Q: The target is an AraC-type arabinose-binding/dimerisation domain-containing protein.

Target sequence: MKLVRQDLAAAVADQGPIFVGDVLRQNLVAEGDADSLRVTAVTFQDGARNRWHHHSTEQVLVVTAGRGIVATDEEELRVSPGDVVLVRPGERHWHGAEPGEDFTHLSILLPGELTIED

Starting binder: QNYPLKGYVYINFIKNPDGSYNEFEVYEPAGKNKKTGKPLRKLYFFPAKKPLTEEDMKAIEELGSKVTNKKEFEEFMKILEENIATPVTPQF

This is the structural model for those sequences.
Amino acid sequence: MKLVRQDLAAAVADQGPIFVGDVLRQNLVAEGDADSLRVTAVTFQDGARNRWHHHSTEQVLVVTAGRGIVATDEEELRVSPGDVVLVRPGERHWHGAEPGEDFTHLSILLPGELTIED
Amino acid sequence: QNYPLKGYVYINFIKNPDGSYNEFEVYEPAGKNKKTGKPLRKLYFFPAKKPLTEEDMKAIEELGSKVTNKKEFEEFMKILEENIATPVTPQF
């Protein structure tokens, strides 16, 4: 059994090209902790978001704080704490904070690939 | 914050709160979105077992700058796996 506490002081800033704006992330269930499950806390600051991307496996987003948007080609959903979003394999999407807001979600993933669009 | 990408690969080193570097990201061309025409990239994530030195990071950048095609990219990835870490799924 492993306990990990969310802690922004332990989070890293990720300036990779997938992100637009300031994003912090903290691995909660990392490589080596579990056979398949990976869990990360991701905080989008002040309207930050990621670019369009897709995963080769399912992704579950669990909203824990703030106000966010999750969008596909078909719809744009406003999300808030307690909401759970399932993204299907190959489904193009982006997510991030509403303008002027902070937004935190857990990202739950299986081992696979991530492809981003410029 | 669109970073102009030079060469075949792009590399982003992740700075820890204490100033050290234990992780980096590698981006590989993956064709184009046929609907939008925009370039696609695959992302690979490397969690190093020990902090990367400045020499490590310079060597990784220099080796990556020589990659021009898929075959050379596969060799680059093998060198990273043999010397740094097995790549893992990005978690976001």
């Amino acid at each position: 059994m492993k306990l990990v506490r969310q802690d922004l002081a332990a989070a890293v800033a990720d300036q990779g090209p997938i992100f637009v704006g300031d994003v912090l992330r903290q691995n909660l269930v990392a490589e080596g902790d579990a056979d398949s499950l990976r869990v990360t806390a991701v905080t989008f600051q002040d309207g930050a978001r990621n670019r369009w991307h897709h995963h080769s496996t399912e992704q579950v987003l669990v909203v824990t704080a703030g106000r966010g948007i999750v969008a596909t080609d078909e719809e744009e959903l406003r999300v808030s704490p307690g909401d759970v979003v399932l993204v299907r394999p190959g489904e193009r999407h982006w997510h991030g904070a509403e303008p002027g807001e902070d937004f935190t979600h857990l990202s739950i993933l299986l081992p696979g690939e991530l492809t981003i669009e410029d | 914050q669109n970073y102009p990408l030079k060469g075949y690969v792009y590399i982003n080193f992740i700075k820890n709160p204490d100033g050290s570097y234990n992780e980096f990201e590698v981006y590989e061309p993956a064709g184009k979105n046929k609907k939008t025409g925009k370039p696609l990239r695959k992302l690979y994530f490397f969690p190093a077992k020990k902090p990367l030195t400045e020499e490590d990071m310079k060597a990784i950048e220099e080796l990556g700058s020589k990659v021009t095609n898929k075959k050379e990219f596969e060799e680059f990835m093998k060198i990273l796996e043999e010397n740094i870490a097995t790549p893992v799924t990005p978690q976001f």

A: All structures and effects on binding described here come from computational prediction, not from laboratory measurement.

Q: Does histidine in place of the binder's Asn12 make a better or a worse binder?

A: Neither; it is predicted to stay comparable. Asparagine on the first strand rests against target Gly16. Histidine adds a hydrogen bond to that backbone and reaches target Gln15, without evident benefit. The starting design remains the template, the best so far, on which each mutant is built.

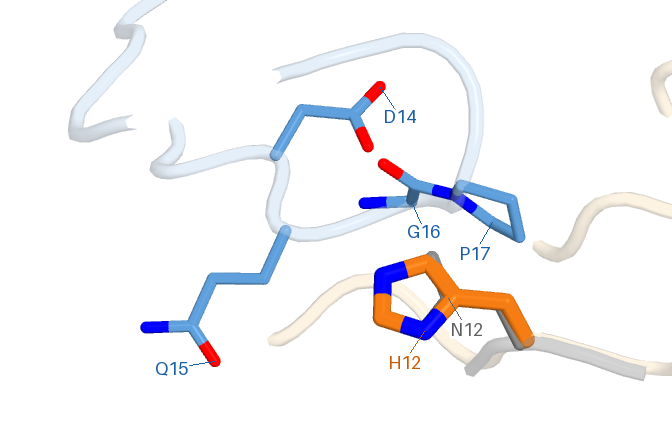
Histidine in place of Asn12 near target Gln15 and Gly16, with the old side chain gray, the new one orange and target residues blue. The close-ups each come from a single predicted structure, whose polar contacts are dashed; a bond that most other predictions lack is treated as absent in the text.

Q: What do lysine in place of the binder's Pro17 and isoleucine in place of Leu40 do to binding?

A: They are expected to weaken it. Lysine bonds to the backbone of target Ala9, which proline only grazes, but isoleucine loses leucine's packing against target Thr115 and Glu117. Its earlier branching may fit poorly, though either change could be responsible.

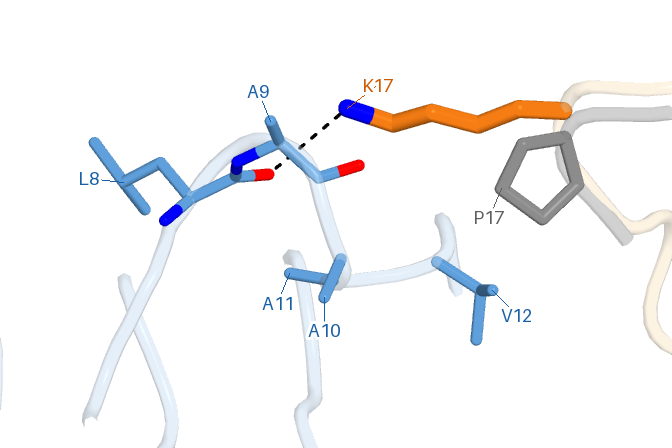
Lysine in place of binder Pro17, near target Ala9 through Val12.

Q: What would you expect from methionine in place of Tyr27?

A: Expect weaker binding. Tyrosine on the second strand spans target Pro17 and Ile116, whereas methionine holds only Pro17. Binder Ile14 also loses its packing. A flexible chain may bridge these patches less well than a broad ring.

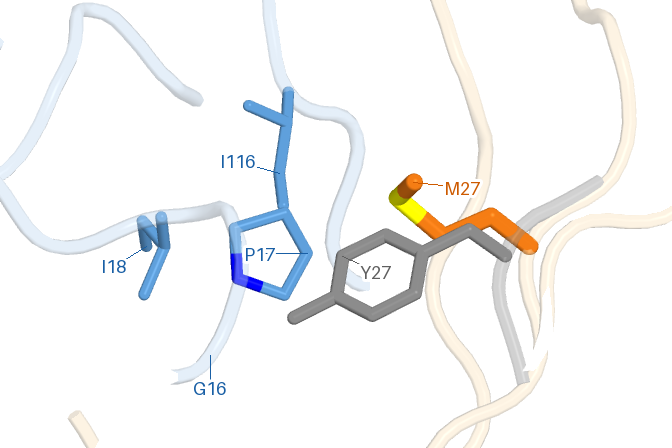
Methionine in place of Tyr27, near target Pro17 and Ile116.

Q: Does histidine in place of Asn12, with alanine in place of Pro39, make the association less stable?

A: No, the modelled association becomes more stable, and this mutant becomes the template. Histidine again engages target Gln15 and Gly16, while alanine keeps proline's packing and backbone bond with target Asp118. Binder Tyr3 and Leu5 gain contacts with target Arg51 and Pro17, respectively. Since histidine alone makes little difference, alanine probably matters, perhaps by freeing the third strand from proline's constraint.

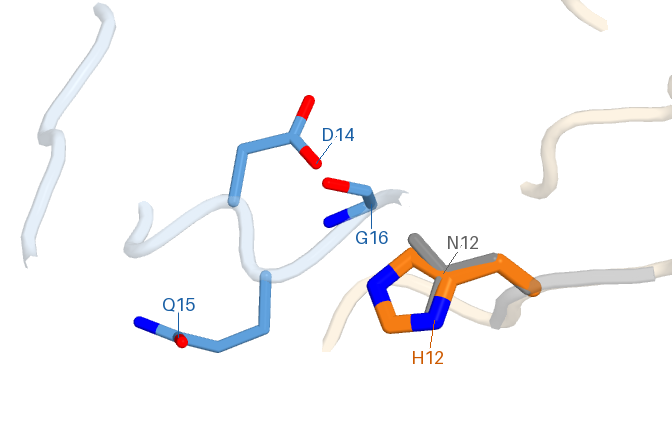
Histidine in place of Asn12, near target Asp14, Gln15 and Gly16.

Q: With lysine in place of Glu25 and tyrosine in place of Phe92, is affinity gained or lost?

A: A loss is predicted. Lysine turns a like-charge encounter with target Asp14 into a salt bridge, and tyrosine also bonds to Asp14. However, the terminal ring loses contact with target Leu114, and binder His12 loses its bond to target Gly16. The new polar contacts may not repay those losses.

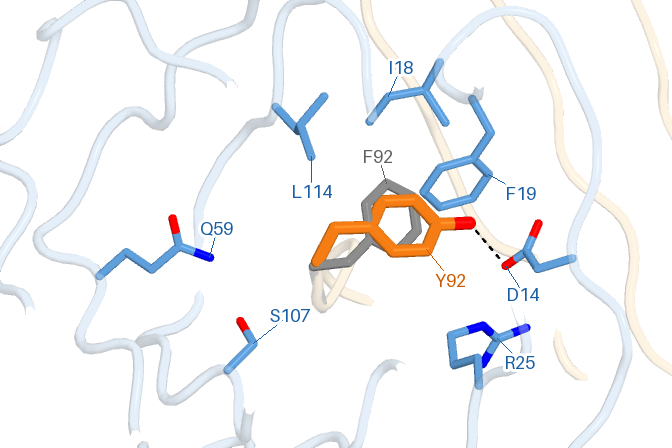
Tyrosine in place of Phe92, near target Asp14, Ile18, Phe19 and Leu114.

Q: Is the binder better or worse with isoleucine in place of Phe92?

A: Better, by prediction, and this becomes the template. Isoleucine keeps the hydrophobic contacts with target Ile18, Phe19 and Leu114, and trades target Arg25 for His53. Its backbone bonds to target Ser107 as well as Gln59. The smaller side chain may let the binder's tail seat more snugly.

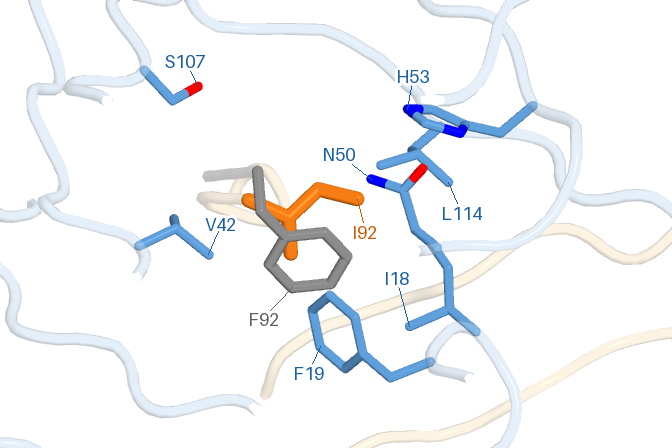
Isoleucine in place of Phe92, among target Ile18, Phe19, His53, Ser107 and Leu114.

Q: What does arginine in place of Lys38 do to binding strength, if anything?

A: It is predicted to weaken it. Arginine keeps lysine's contact with target Glu117 and adds a bond to the backbone of target Asp118. Elsewhere, binder His12 loses its bond to target Gln15, and binder Glu25 its salt bridge to target Arg25. Accommodating the larger group may shift the interface.

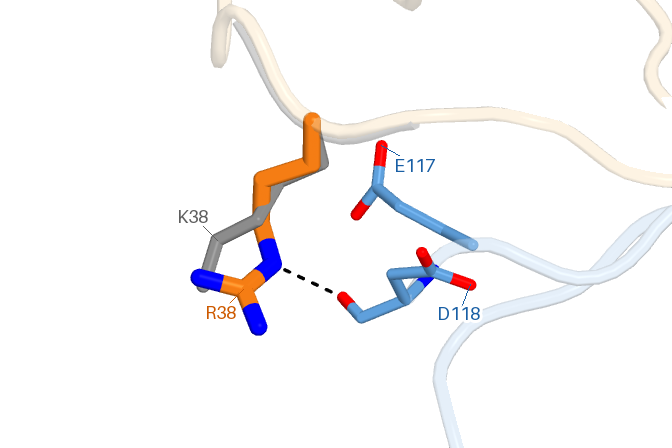
Arginine in place of Lys38, beside target Glu117 and Asp118.

Q: What should I expect from serine in place of Tyr3 and glutamine in place of Glu72?

A: Expect much weaker binding. Tyr3, in the opening loop, lies against target Arg51 and Asp118 and bonds to the latter's backbone; serine scarcely reaches Asp118. Binder position 72, on a helix, makes no lasting target contact either way, so losing tyrosine is the likelier cause, though it is not isolated.

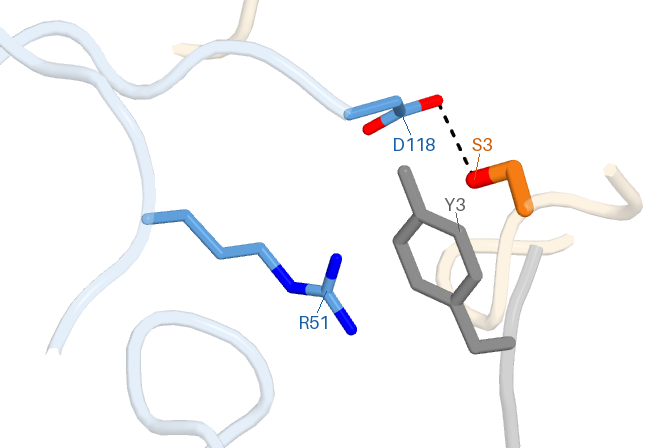
Serine in place of Tyr3, near target Arg51 and Asp118.

Q: Do alanine in place of Pro29 and tryptophan in place of Arg41 destabilize the association?

A: No, computed stability is about the same, and the template stays. Binder position 29 has no steady target contact before or after. Tryptophan gives up arginine's salt bridge to target Asp118 but preserves the backbone bond with target Ile116, suggesting that strand pairing matters more here than charge.

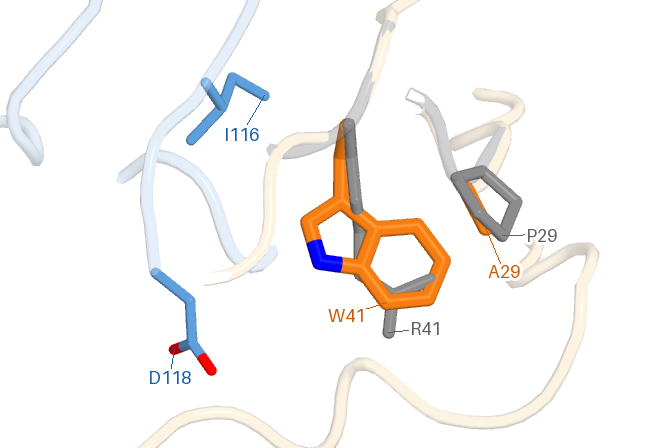
Tryptophan in place of Arg41 and alanine in place of Pro29, with target Ile116 and Asp118.

Q: Is asparagine in place of Glu25 likely to gain or lose affinity?

A: It is predicted to lose affinity. Asparagine removes the negative charge near target Asp14, but also the salt bridge to target Arg25, and finds no stable contact of its own. Binder His12 loses its hydrogen bonds to the target too. Glutamate's attraction seems worth the nearby repulsion.

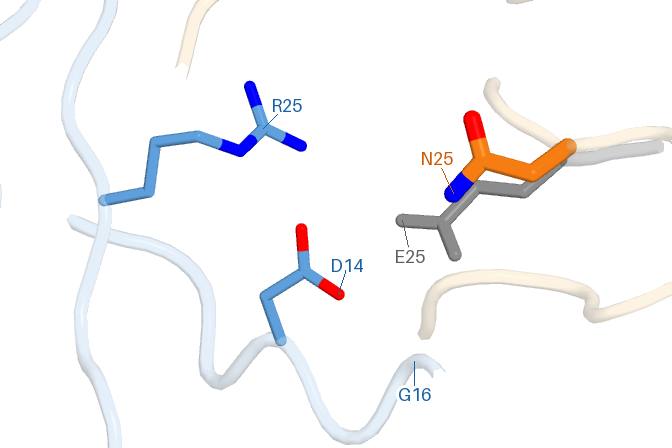
Asparagine in place of Glu25, near target Asp14 and Arg25.

Q: Do isoleucine in place of Tyr10 and tryptophan in place of Asn16 make a better or a worse binder?

A: Neither; the prediction is comparable, so the template stays. Isoleucine on the first strand only brushes target Pro17, where tyrosine packs. Tryptophan in the following loop settles against target Val12, which asparagine hardly reaches. The loss and gain may cancel, or both may be minor.

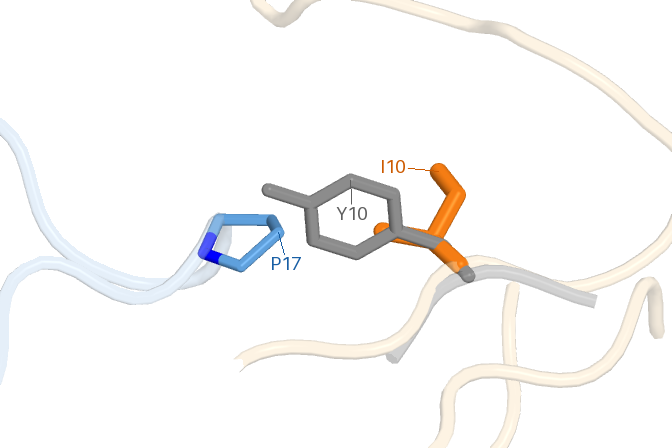
Isoleucine in place of Tyr10, beside target Pro17.

Q: What would phenylalanine in place of Tyr27 do to binding?

A: It is expected to weaken it greatly. The ring still contacts target Pro17 and Ile116, though binder Tyr3, Leu5 and His12 each lose a contact. Only a hydroxyl is removed, and it has no evident hydrogen bond to the target, so the local contacts do not explain so large an effect.

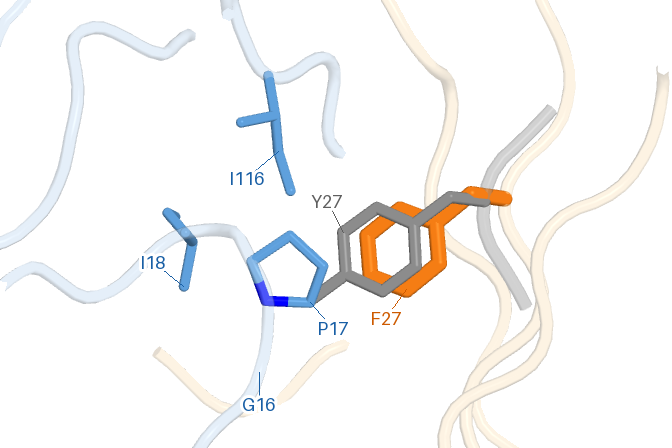
Phenylalanine in place of Tyr27, near target Pro17 and Ile116.

Q: What would you expect with valine in place of Tyr27 and tyrosine in place of Phe45?

A: Expect weaker binding. Valine touches target Pro17 but no longer Ile116. On the third strand, tyrosine exchanges phenylalanine's packing against target Arg25 for a hydrogen bond to target Asn27. The result fits the other replacements of Tyr27, though both changes may contribute.

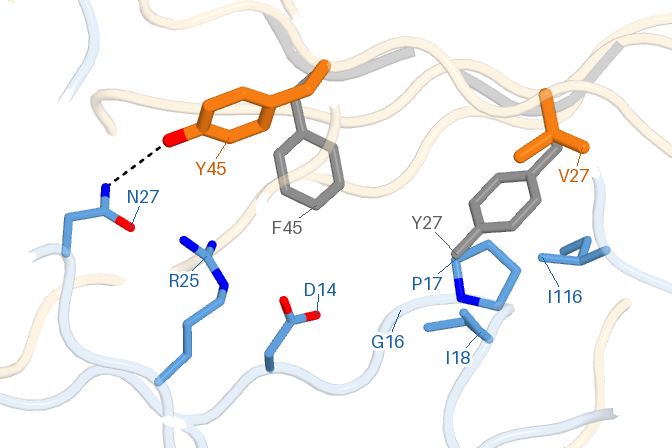
Valine in place of Tyr27 and tyrosine in place of Phe45, with target Pro17, Arg25, Asn27 and Ile116.

Q: Does proline in place of Ala39 make the association less stable?

A: Yes, modelled stability falls. The backbone bond with target Asp118 survives, but packing against that residue goes, as does its salt bridge with binder Arg41. This reversal isolates alanine's value in the template, plausibly because it lets the strand adjust to the target's end.

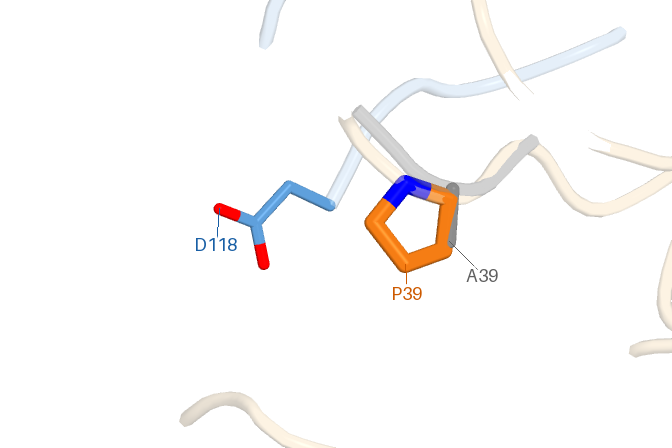
Proline in place of Ala39, beside target Asp118.

Q: Does affinity rise or fall with threonine in place of Val88 and phenylalanine in place of Ile92?

A: Predicted affinity falls. Threonine keeps valine's contact with target Glu31 and adds a hydrogen bond. Phenylalanine gives up target His53 and Ser107 for Arg25 and His95. That agrees with the earlier preference for isoleucine, leaving threonine's own effect unknown.

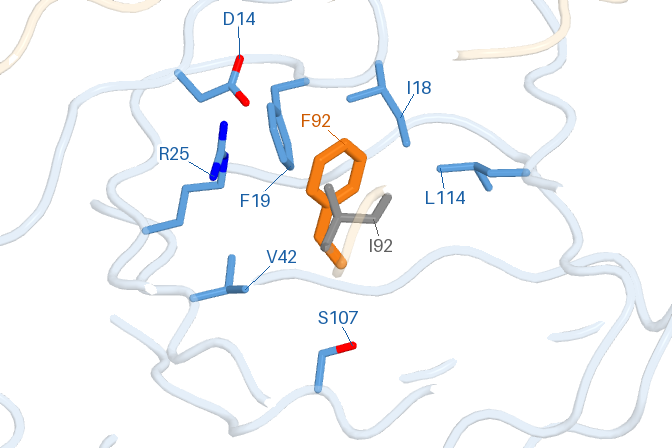
Phenylalanine in place of Ile92, among target Ile18, Phe19, Arg25 and Leu114.

Q: Is the binder better or worse with aspartate in place of Asn33 and arginine in place of Lys38?

A: It is predicted to be worse. Asparagine hydrogen-bonds to target Glu117, whereas aspartate loses that bond and brings a like charge close. Arginine leaves Glu117 for the backbone of target Asp118. Repulsion is plausible, but arginine is unfavorable alone, so aspartate's share is uncertain.

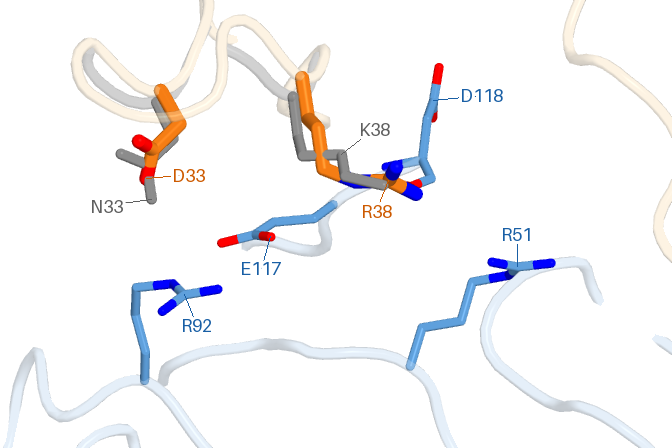
Aspartate in place of Asn33 and arginine in place of Lys38, near target Glu117 and Asp118.

Q: How does tyrosine in place of Gln1 affect binding strength?

A: It is expected to weaken it. At the binder's first position, glutamine only skims target Phe19, and tyrosine only skims target Pro17, Val20 and Arg51. Binder Leu5 loses target Pro17 while binder Tyr3 gains target Ile116, hinting at a rearranged loop without giving a clear cause.

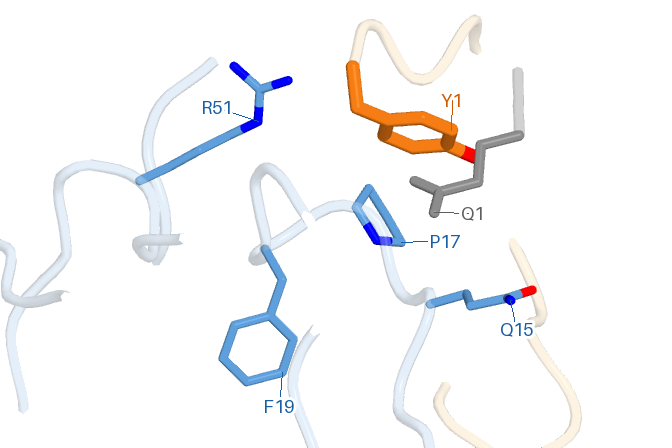
Tyrosine in place of Gln1 near target Pro17, Phe19 and Arg51, with the old binder laid onto the new pose.

Q: What do you expect from phenylalanine in place of Tyr3 and tyrosine in place of Leu43?

A: Expect far weaker binding. Phenylalanine gains target Pro17 and Ile116 but loses target Arg51 and the hydrogen bond to Asp118. Tyrosine keeps leucine's packing and backbone bond with target Leu114 and adds Ile116. Binder His12 and Glu25 also lose polar contacts, which the extra packing apparently cannot replace.

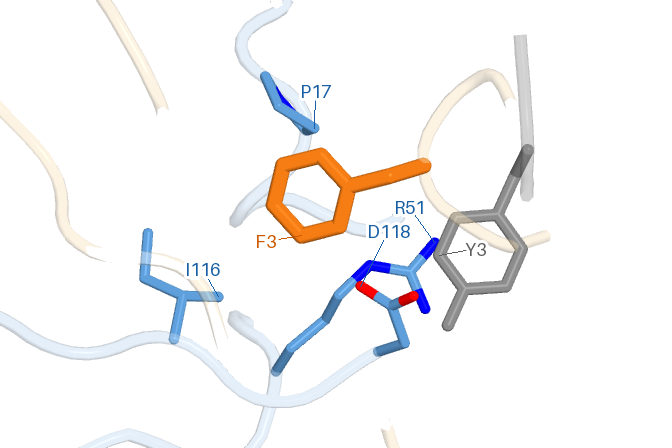
Phenylalanine in place of Tyr3, near target Pro17, Arg51, Ile116 and Asp118.

Q: Does phenylalanine in place of Tyr3, with serine in place of Leu43, make the association less stable?

A: Yes, it is predicted to be much less stable. Serine retains leucine's contacts with target Leu114. Phenylalanine keeps target Arg51 this time, but again lacks the bond to target Asp118, and the same His12 and Glu25 contacts go. The missing hydroxyl of Tyr3 is a shared suspect, although Tyr3 is never changed alone.

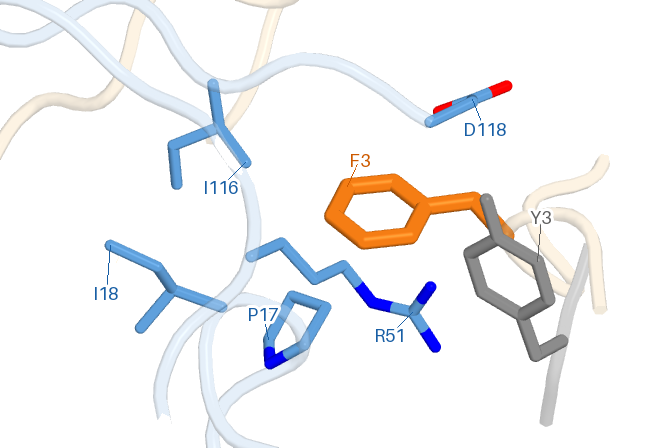
Phenylalanine in place of Tyr3, with target Pro17, Ile18, Arg51, Ile116 and Asp118.

Q: Which design comes out best overall?

A: The template with histidine in place of Asn12, alanine in place of Pro39 and isoleucine in place of Phe92. It is predicted to bind better than the start, with a confidently modelled interface.

Final binder: QNYPLKGYVYIHFIKNPDGSYNEFEVYEPAGKNKKTGKALRKLYFFPAKKPLTEEDMKAIEELGSKVTNKKEFEEFMKILEENIATPVTPQI

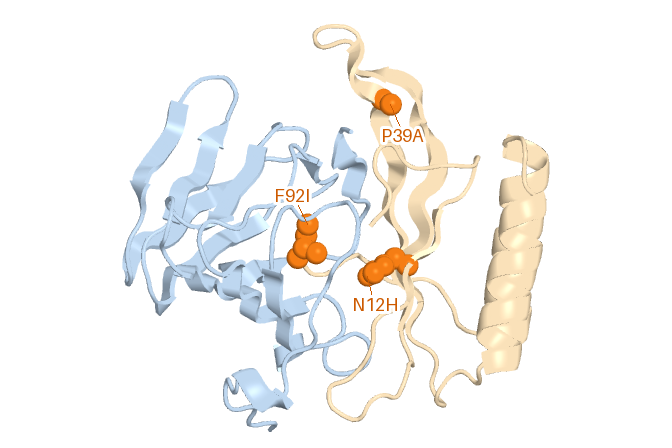
The whole final complex, with the target pale blue, the binder pale orange and side chains that differ from the start as orange spheres.

Q: What does this target want from a binder?

A: The predictions favor a strand whose Ala39, Arg41 and Leu43 pair backbone to backbone with target Asp118, Ile116 and Leu114, with alanine preferred to proline at binder position 39. They also favor a tail ending in a branched hydrophobic side chain, Ile92, nestled among target Ile18, Phe19, His53 and Leu114.

Tyrosine is preferred at binder position 27, across target Pro17 and Ile116, and probably at position 3, bonding to target Asp118. Around these, the favored binder has acidic Glu25 facing target Arg25, and neutral Asn33 and basic Lys38 beside target Glu117. Binder positions 10, 16, 29 and 41 appear more tolerant, at least in the pairs tried.

The predictions argue against replacing Tyr3 or Tyr27, even with phenylalanine, and against an aromatic residue at binder position 92, arginine at 38, tyrosine at 1 and possibly a negative charge at 33. A new hydrogen bond or salt bridge is not enough to improve predicted binding when existing contacts are lost to make room for it.